Biochemist: The target is an HTH arsR-type domain-containing protein: MNMVFKALSDPTRREILRLLRERDMTAGEIAARFNLAKPTLSGHFAVLREADLIQSDKLGTTITYRLNLSVLEEAMCLFLDHFGLALEPRPRKAKPKDAQS

The starting design is a 73-residue minibinder: SEEEREERKEIYEFIVEGFRGFMDLLAEFLEARMRRAGYSEEEIRRFMEEYRRRQRLELRRLRELLRELREAQ

The predicted pose of the binder on its target:
Amino acid sequence: MNMVFKALSDPTRREILRLLRERDMTAGEIAARFNLAKPTLSGHFAVLREADLIQSDKLGTTITYRLNLSVLEEAMCLFLDHFGLALEPRPRKAKPKDAQS
Amino acid sequence: SEEEREERKEIYEFIVEGFRGFMDLLAEFLEARMRRAGYSEEEIRRFMEEYRRRQRLELRRLRELLRELREAQ
Repeated sequence: MNMVFKALSDPTRREILRLLRERDMTAGEIAARFNLAKPTLSGHFAVLREADLIQSDKLGTTITYRLNLSVLEEAMCLFLDHFGLALEPRPRKAKPKDAQS
Repeated sequence: SEEEREERKEIYEFIVEGFRGFMDLLAEFLEARMRRAGYSEEEIRRFMEEYRRRQRLELRRLRELLRELREAQ
């Protein structure tokens, strides 16, 4: 939780995760979206990798990143529990209590 | 020192913004997950309304804590 919270406190890292939610992306594709120096962007990837929020695959000189959804979902569930909220595995189609009572 | 106190104030404000951004991101992912799981738009709206209510309370608690820390100087 703390490592994930720290990783996601930065707006650039949050946007990187938003991009990866849509699809896997290469380092070059992500870099094209930010107009940031490569060392700065590499630092963000390192923080996200250290928190296990993203994974990378290297093919030749190309690095492709993908979201580690299980880590993010675990953090989400723990945080929802802090709020006293929970998601059920599958929603019920039954009407609200008022509609049946 | 006064400089250390001012630096701590700026750090606390940075923490509040990070916390807000973190909760906003989780809200986005949560909403998307609920859609994939088959929740209706109405169910999502009601759940997210409660999430936002808790978010406002949590941020208010954090700001009050920071105020207390500054006043304890």

Where do they meet?

Structural biologist: Two binder helices cover a largely hydrophobic target surface, including Phe5, Leu8, Met76, Phe79, Phe83 and the loop around Leu85, bordered by Arg18 and Arg21. Every structure and binding outcome here is computed, not measured.

Biochemist: What does p.Phe22Met/p.Tyr51Trp do to the binder?

Structural biologist: Phe22, in the first helix, touches target Phe5, Leu8 and Phe79; Tyr51, in the second, touches target Phe79, Leu80, Phe83 and Leu85. Predicted binding is improved, making this variant the template, our running best. Both replacements keep those partners. Flexible methionine or broader tryptophan may fit better, but the pair doesn't separate them.

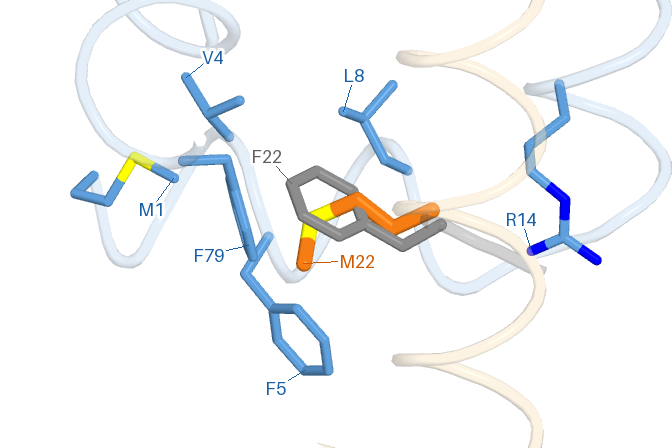
The p.Phe22Met site, with the old side chain gray, the new orange, and target residues including Phe5, Leu8 and Phe79 blue. Only one of the repeated predictions is pictured each time, with dashes for its possible hydrogen bonds; a bond that most other predictions lack is treated as absent in the text.

Biochemist: And p.Glu58Ala?

Structural biologist: Glu58, in the second helix, hydrogen-bonds to target His82. The variant ranks far worse. The binder shifts, and Ala58 meets target Phe79 instead. Alanine cannot make that bond, which may help position the helix.

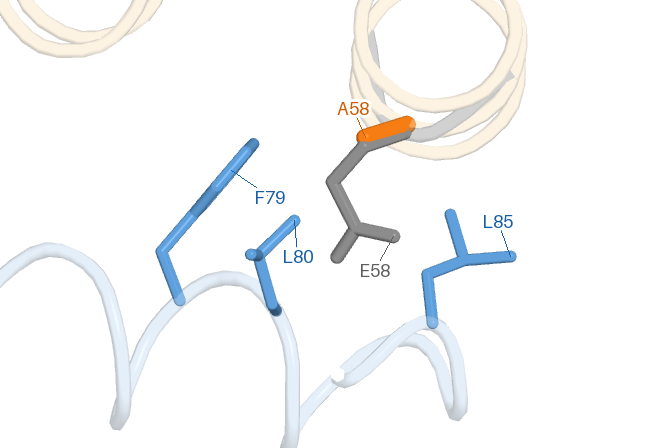
The p.Glu58Ala site near target Phe79, Leu80 and Leu85, with the old binder overlaid on the new pose.

Biochemist: What about p.Glu43Pro/p.Arg54His, in that same helix?

Structural biologist: Glu43 forms a salt bridge with target Arg90, and Arg54 lies against target Phe83, hydrogen-bonding to its backbone. This scores far below the template. Both polar links vanish, and the binder loosens around target Leu87 and Glu88. Proline could disturb the helix, though either mutation may be responsible.

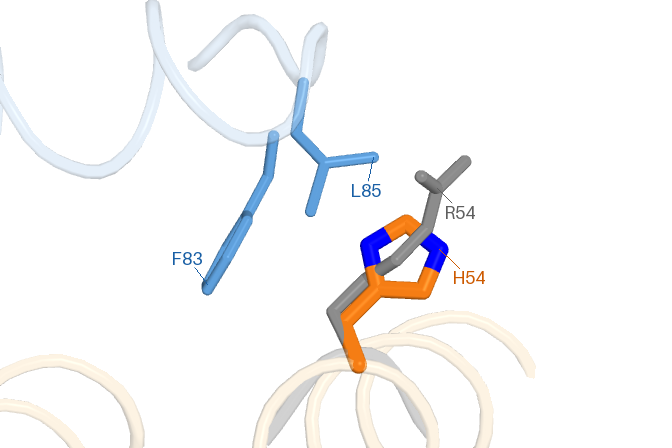
The p.Arg54His site beside target Phe83 and Leu85.

Biochemist: How does p.Arg33Lys fare?

Structural biologist: Arg33, in the first helix, pairs with target Glu73. Lysine ranks better and joins the template. It keeps the positive charge and the salt bridge, so the contacts don't explain the gain.

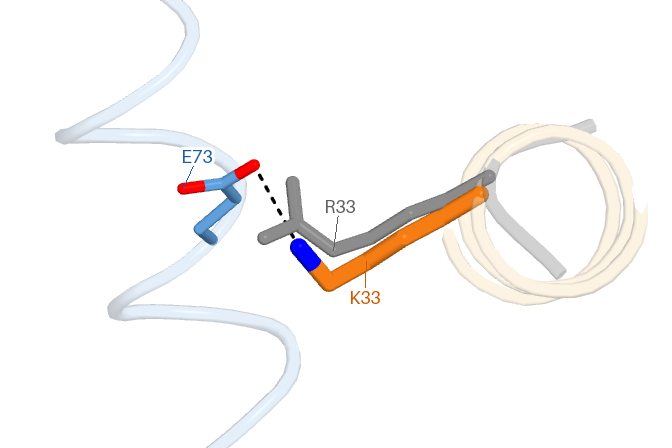
The p.Arg33Lys site with target Glu73.

Biochemist: What happens with p.Arg54Tyr?

Structural biologist: This removes the arginine bonded to target Phe83's backbone. Predicted binding is reduced. Tyrosine touches target Phe83 and Leu85 without that bond, while binder Trp51 loses Leu85. A rigid ring may suit this spot poorly.

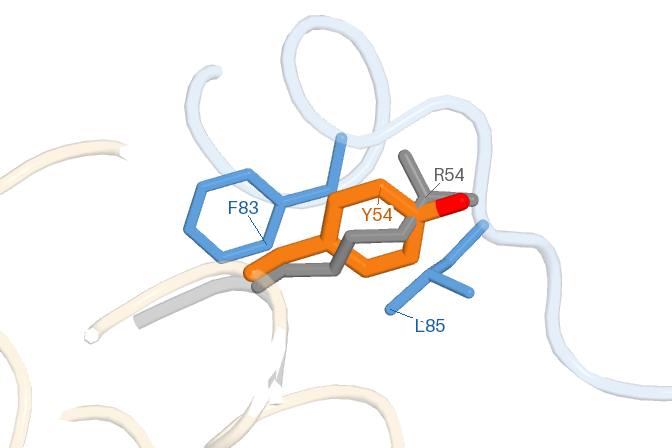
The p.Arg54Tyr site against target Phe83 and Leu85.

Biochemist: And the reversion p.Trp51Tyr?

Structural biologist: Trp51 spans target Phe79, Leu80, Phe83 and Leu85. Going back is computed to be unfavorable. Tyrosine now misses Phe79, suggesting that the larger ring covers this patch better and contributed to the earlier paired gain.

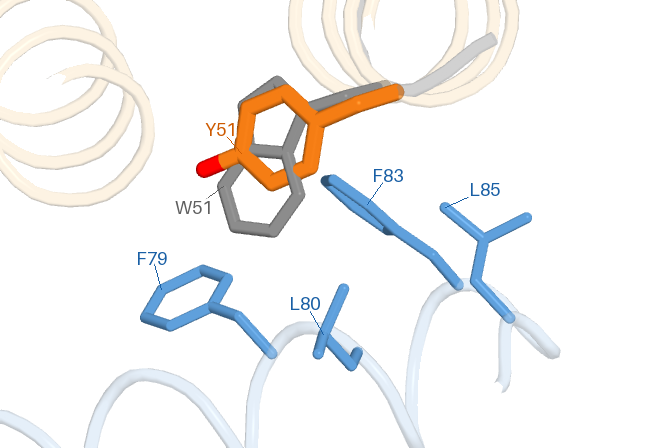
The p.Trp51Tyr site among target Phe79, Leu80, Phe83 and Leu85.

Biochemist: What does p.Glu58Asp do?

Structural biologist: It shortens the acid bonded to target His82. Predicted binding is essentially unchanged, and Glu58 stays. Aspartate keeps the hydrogen bond and also touches target Phe83, so a shorter reach seems sufficient in this template.

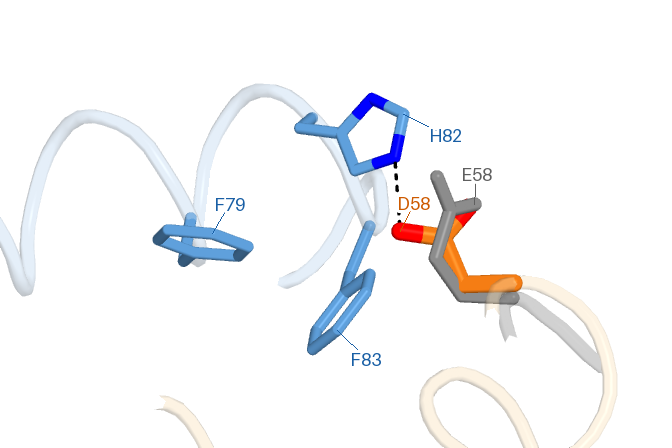
The p.Glu58Asp site near target Phe79, His82 and Phe83.

Biochemist: How about p.Arg54Gln?

Structural biologist: Again we replace the arginine that contacts target Phe83 and its backbone. The variant ranks about level, so Arg54 remains. Glutamine keeps the packing without the hydrogen bond. That bond therefore looks dispensable here, and tyrosine's problem was more likely shape.

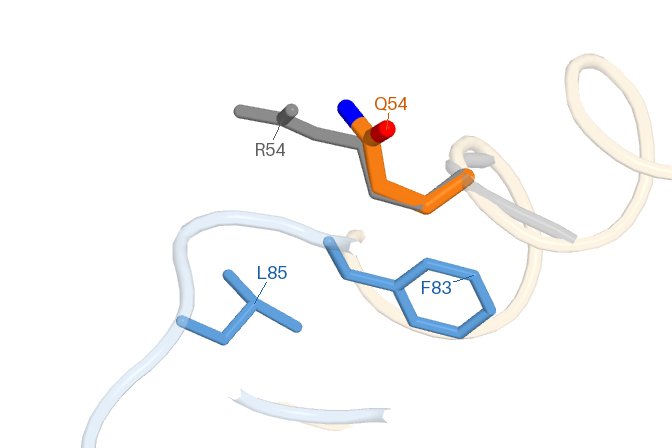
The p.Arg54Gln site next to target Phe83 and Leu85.

Biochemist: And p.Phe47Ile?

Structural biologist: Phe47, in the second helix, nestles against target Leu80, Leu85, Ala86 and Leu87. Isoleucine is computed to be strongly unfavorable. It only grazes Leu87, and the binder shifts. A smaller, branched side chain probably cannot fill the ring's space.

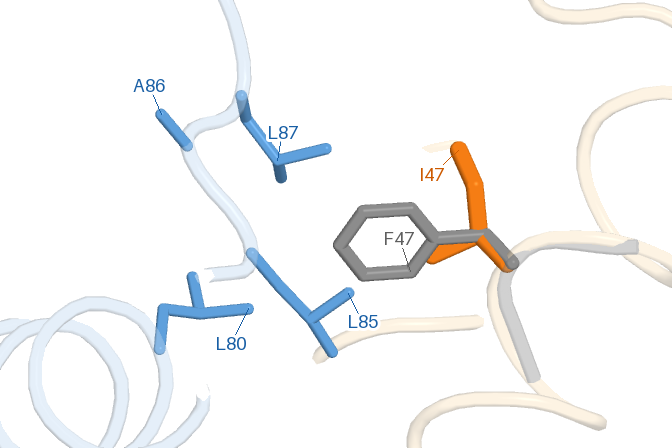
The p.Phe47Ile site with target Leu80, Leu85, Ala86 and Leu87.

Biochemist: What comes of p.Met23Leu/p.Phe29Val?

Structural biologist: Both sit in the first helix, Met23 against target Phe79, and Phe29 against target Leu17, Arg21, Leu67, Leu69 and Leu72. The pair ranks far worse. No reliable binding arrangement emerges, leaving no contacts to implicate either mutation.

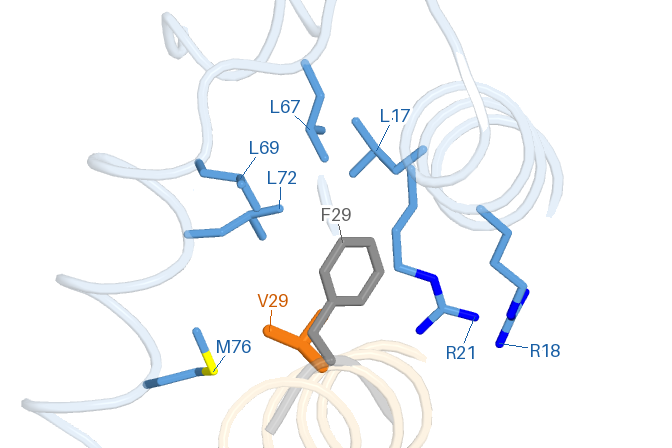
The p.Phe29Val site near target Leu17, Arg21 and Leu72, with the variant overlaid on the earlier pose.

Biochemist: And p.Phe29Val alone?

Structural biologist: It removes the same ring from those target leucines and Arg21. Predicted binding is improved, and Val29 enters the template. Valine touches target Leu72 and Glu73, while new salt bridges join binder Glu28 to target Arg21 and binder Arg36 to target Glu73. Less bulk may let those charges approach. This points to Leu23 as the problem in the pair.

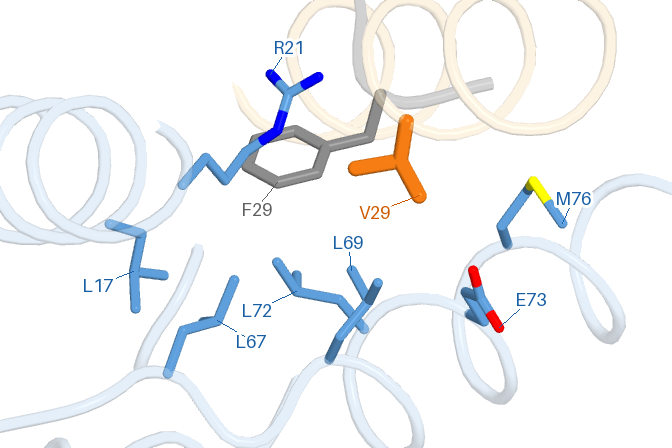
The p.Phe29Val site with target residues including Arg21, Leu72 and Glu73.

Biochemist: What about p.Met23Leu/p.Arg54Lys?

Structural biologist: Met23 rests on target Phe79, and Arg54 on target Phe83. The variant scores far below the template, and its placement is uncertain. Branched leucine may fit less well than methionine, but lysine could also contribute.

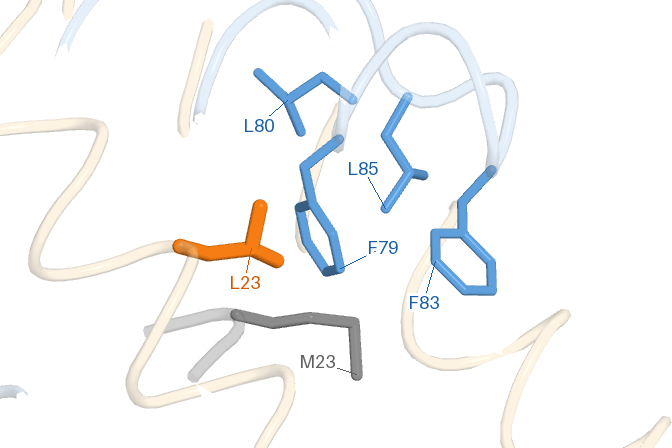
The p.Met23Leu site near target Phe79, Leu80, Phe83 and Leu85.

Biochemist: How does p.Glu58Asp behave in the current template?

Structural biologist: Glu58 now touches target Phe83 besides bonding to His82. This time aspartate ranks far worse, with no dependable model of the complex. Only position 29 differs from the earlier attempt, so tolerance of the shorter acid apparently depends on the rest of the interface.

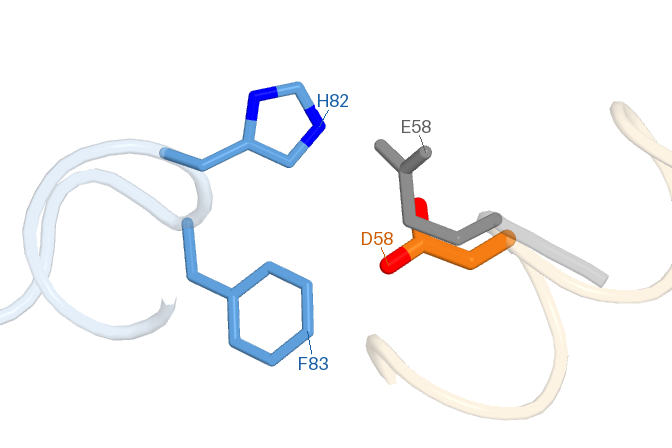
The p.Glu58Asp site beside target His82 and Phe83, with the variant overlaid on the earlier pose.

Biochemist: And p.Arg54Lys/p.Gln55Ala?

Structural biologist: Arg54 holds target Phe83, which neighboring Gln55 only brushes. Predicted binding is sharply reduced. The binder finds no convincing position, so contacts offer no explanation. Lysine has now appeared in two unfavorable pairs, but never alone.

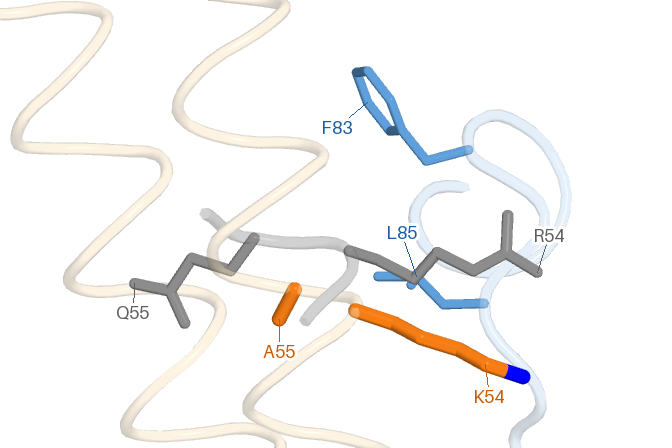
The p.Arg54Lys/p.Gln55Ala sites near target Phe83 and Leu85.

Biochemist: What does p.Glu50Ile give?

Structural biologist: Glu50, in the second helix, lies against target Leu85. The variant ranks worse. Isoleucine hardly reaches Leu85, and binder Glu58 loses target His82. Reach may matter more than hydrophobicity here.

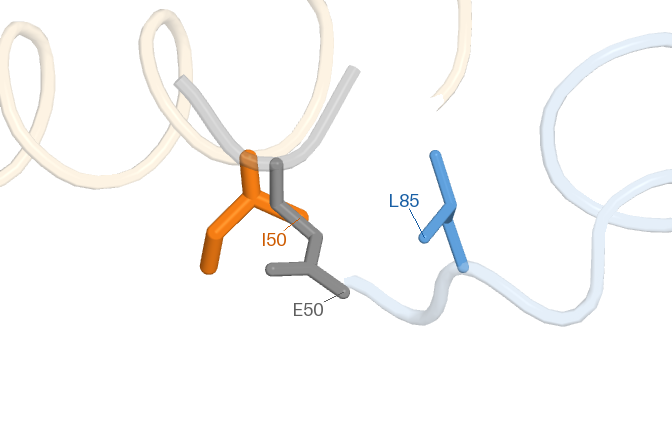
The p.Glu50Ile site facing target Leu85.

Biochemist: And p.Gln55Ala by itself?

Structural biologist: Gln55 makes only glancing contact with target Phe83. Predicted binding is about the same, and the template stands. Alanine sits against Phe83, so glutamine seems unnecessary, making Lys54 the likelier liability in their pairing.

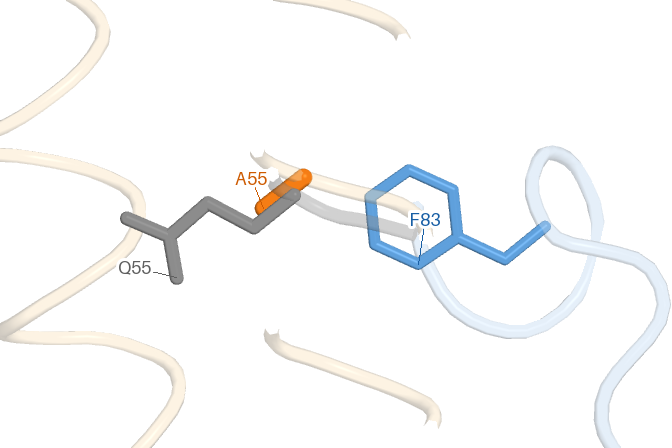
The p.Gln55Ala site beside target Phe83.

Biochemist: What happens with p.Phe19Arg?

Structural biologist: Phe19, in the first helix, meets target Phe79. Arginine scores far below it, and no trustworthy complex is predicted. Placing a charge on this hydrophobic patch is plausibly costly.

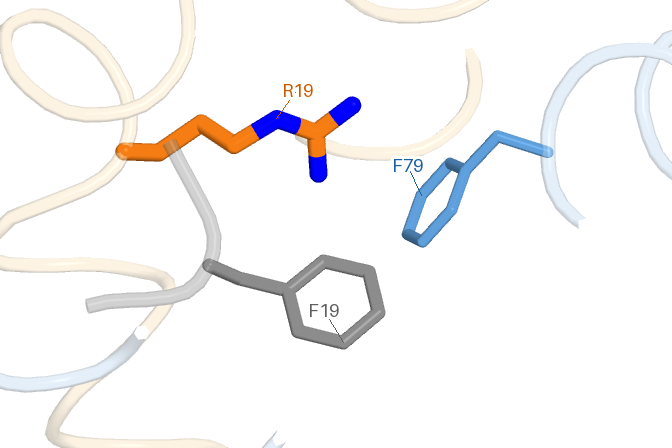
The p.Phe19Arg site by target Phe79, with the variant overlaid on the earlier pose.

Biochemist: Which design is best overall?

Structural biologist: The one carrying p.Phe22Met/p.Phe29Val/p.Arg33Lys/p.Tyr51Trp, which ranks far better than the start and has a confidently predicted interface: SEEEREERKEIYEFIVEGFRGMMDLLAEVLEAKMRRAGYSEEEIRRFMEEWRRRQRLELRRLRELLRELREAQ

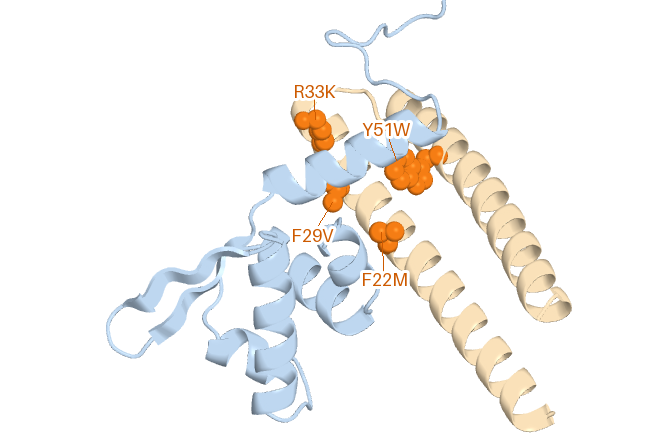
The final complex, target pale blue and binder pale orange, with side chains that differ from the start as orange spheres.

Biochemist: So what does this target want from a binder?

Structural biologist: The predictions favor hydrophobic cover for target Phe79 from binder Phe19, Met22, Met23, Leu26 and Trp51, with large aromatics at binder positions 47 and 51 reaching the target's Leu80 to Leu87 stretch. Position 29 does better with compact valine than phenylalanine. Around that core, they favor binder Glu28 facing target Arg18 and Arg21, Lys33 and Arg36 facing target Glu73, Glu50 along target Leu85, and Glu58 reaching target His82. Position 54 suits arginine or, in the template where it was tried, glutamine; position 55 tolerates alanine.

They disfavor arginine at 19, isoleucine at 47 or 50, tyrosine at 54 and shortening Glu58. Leucine at 23, lysine at 54 and the combination of Pro43 with His54 also look risky, though that evidence comes only from paired mutations.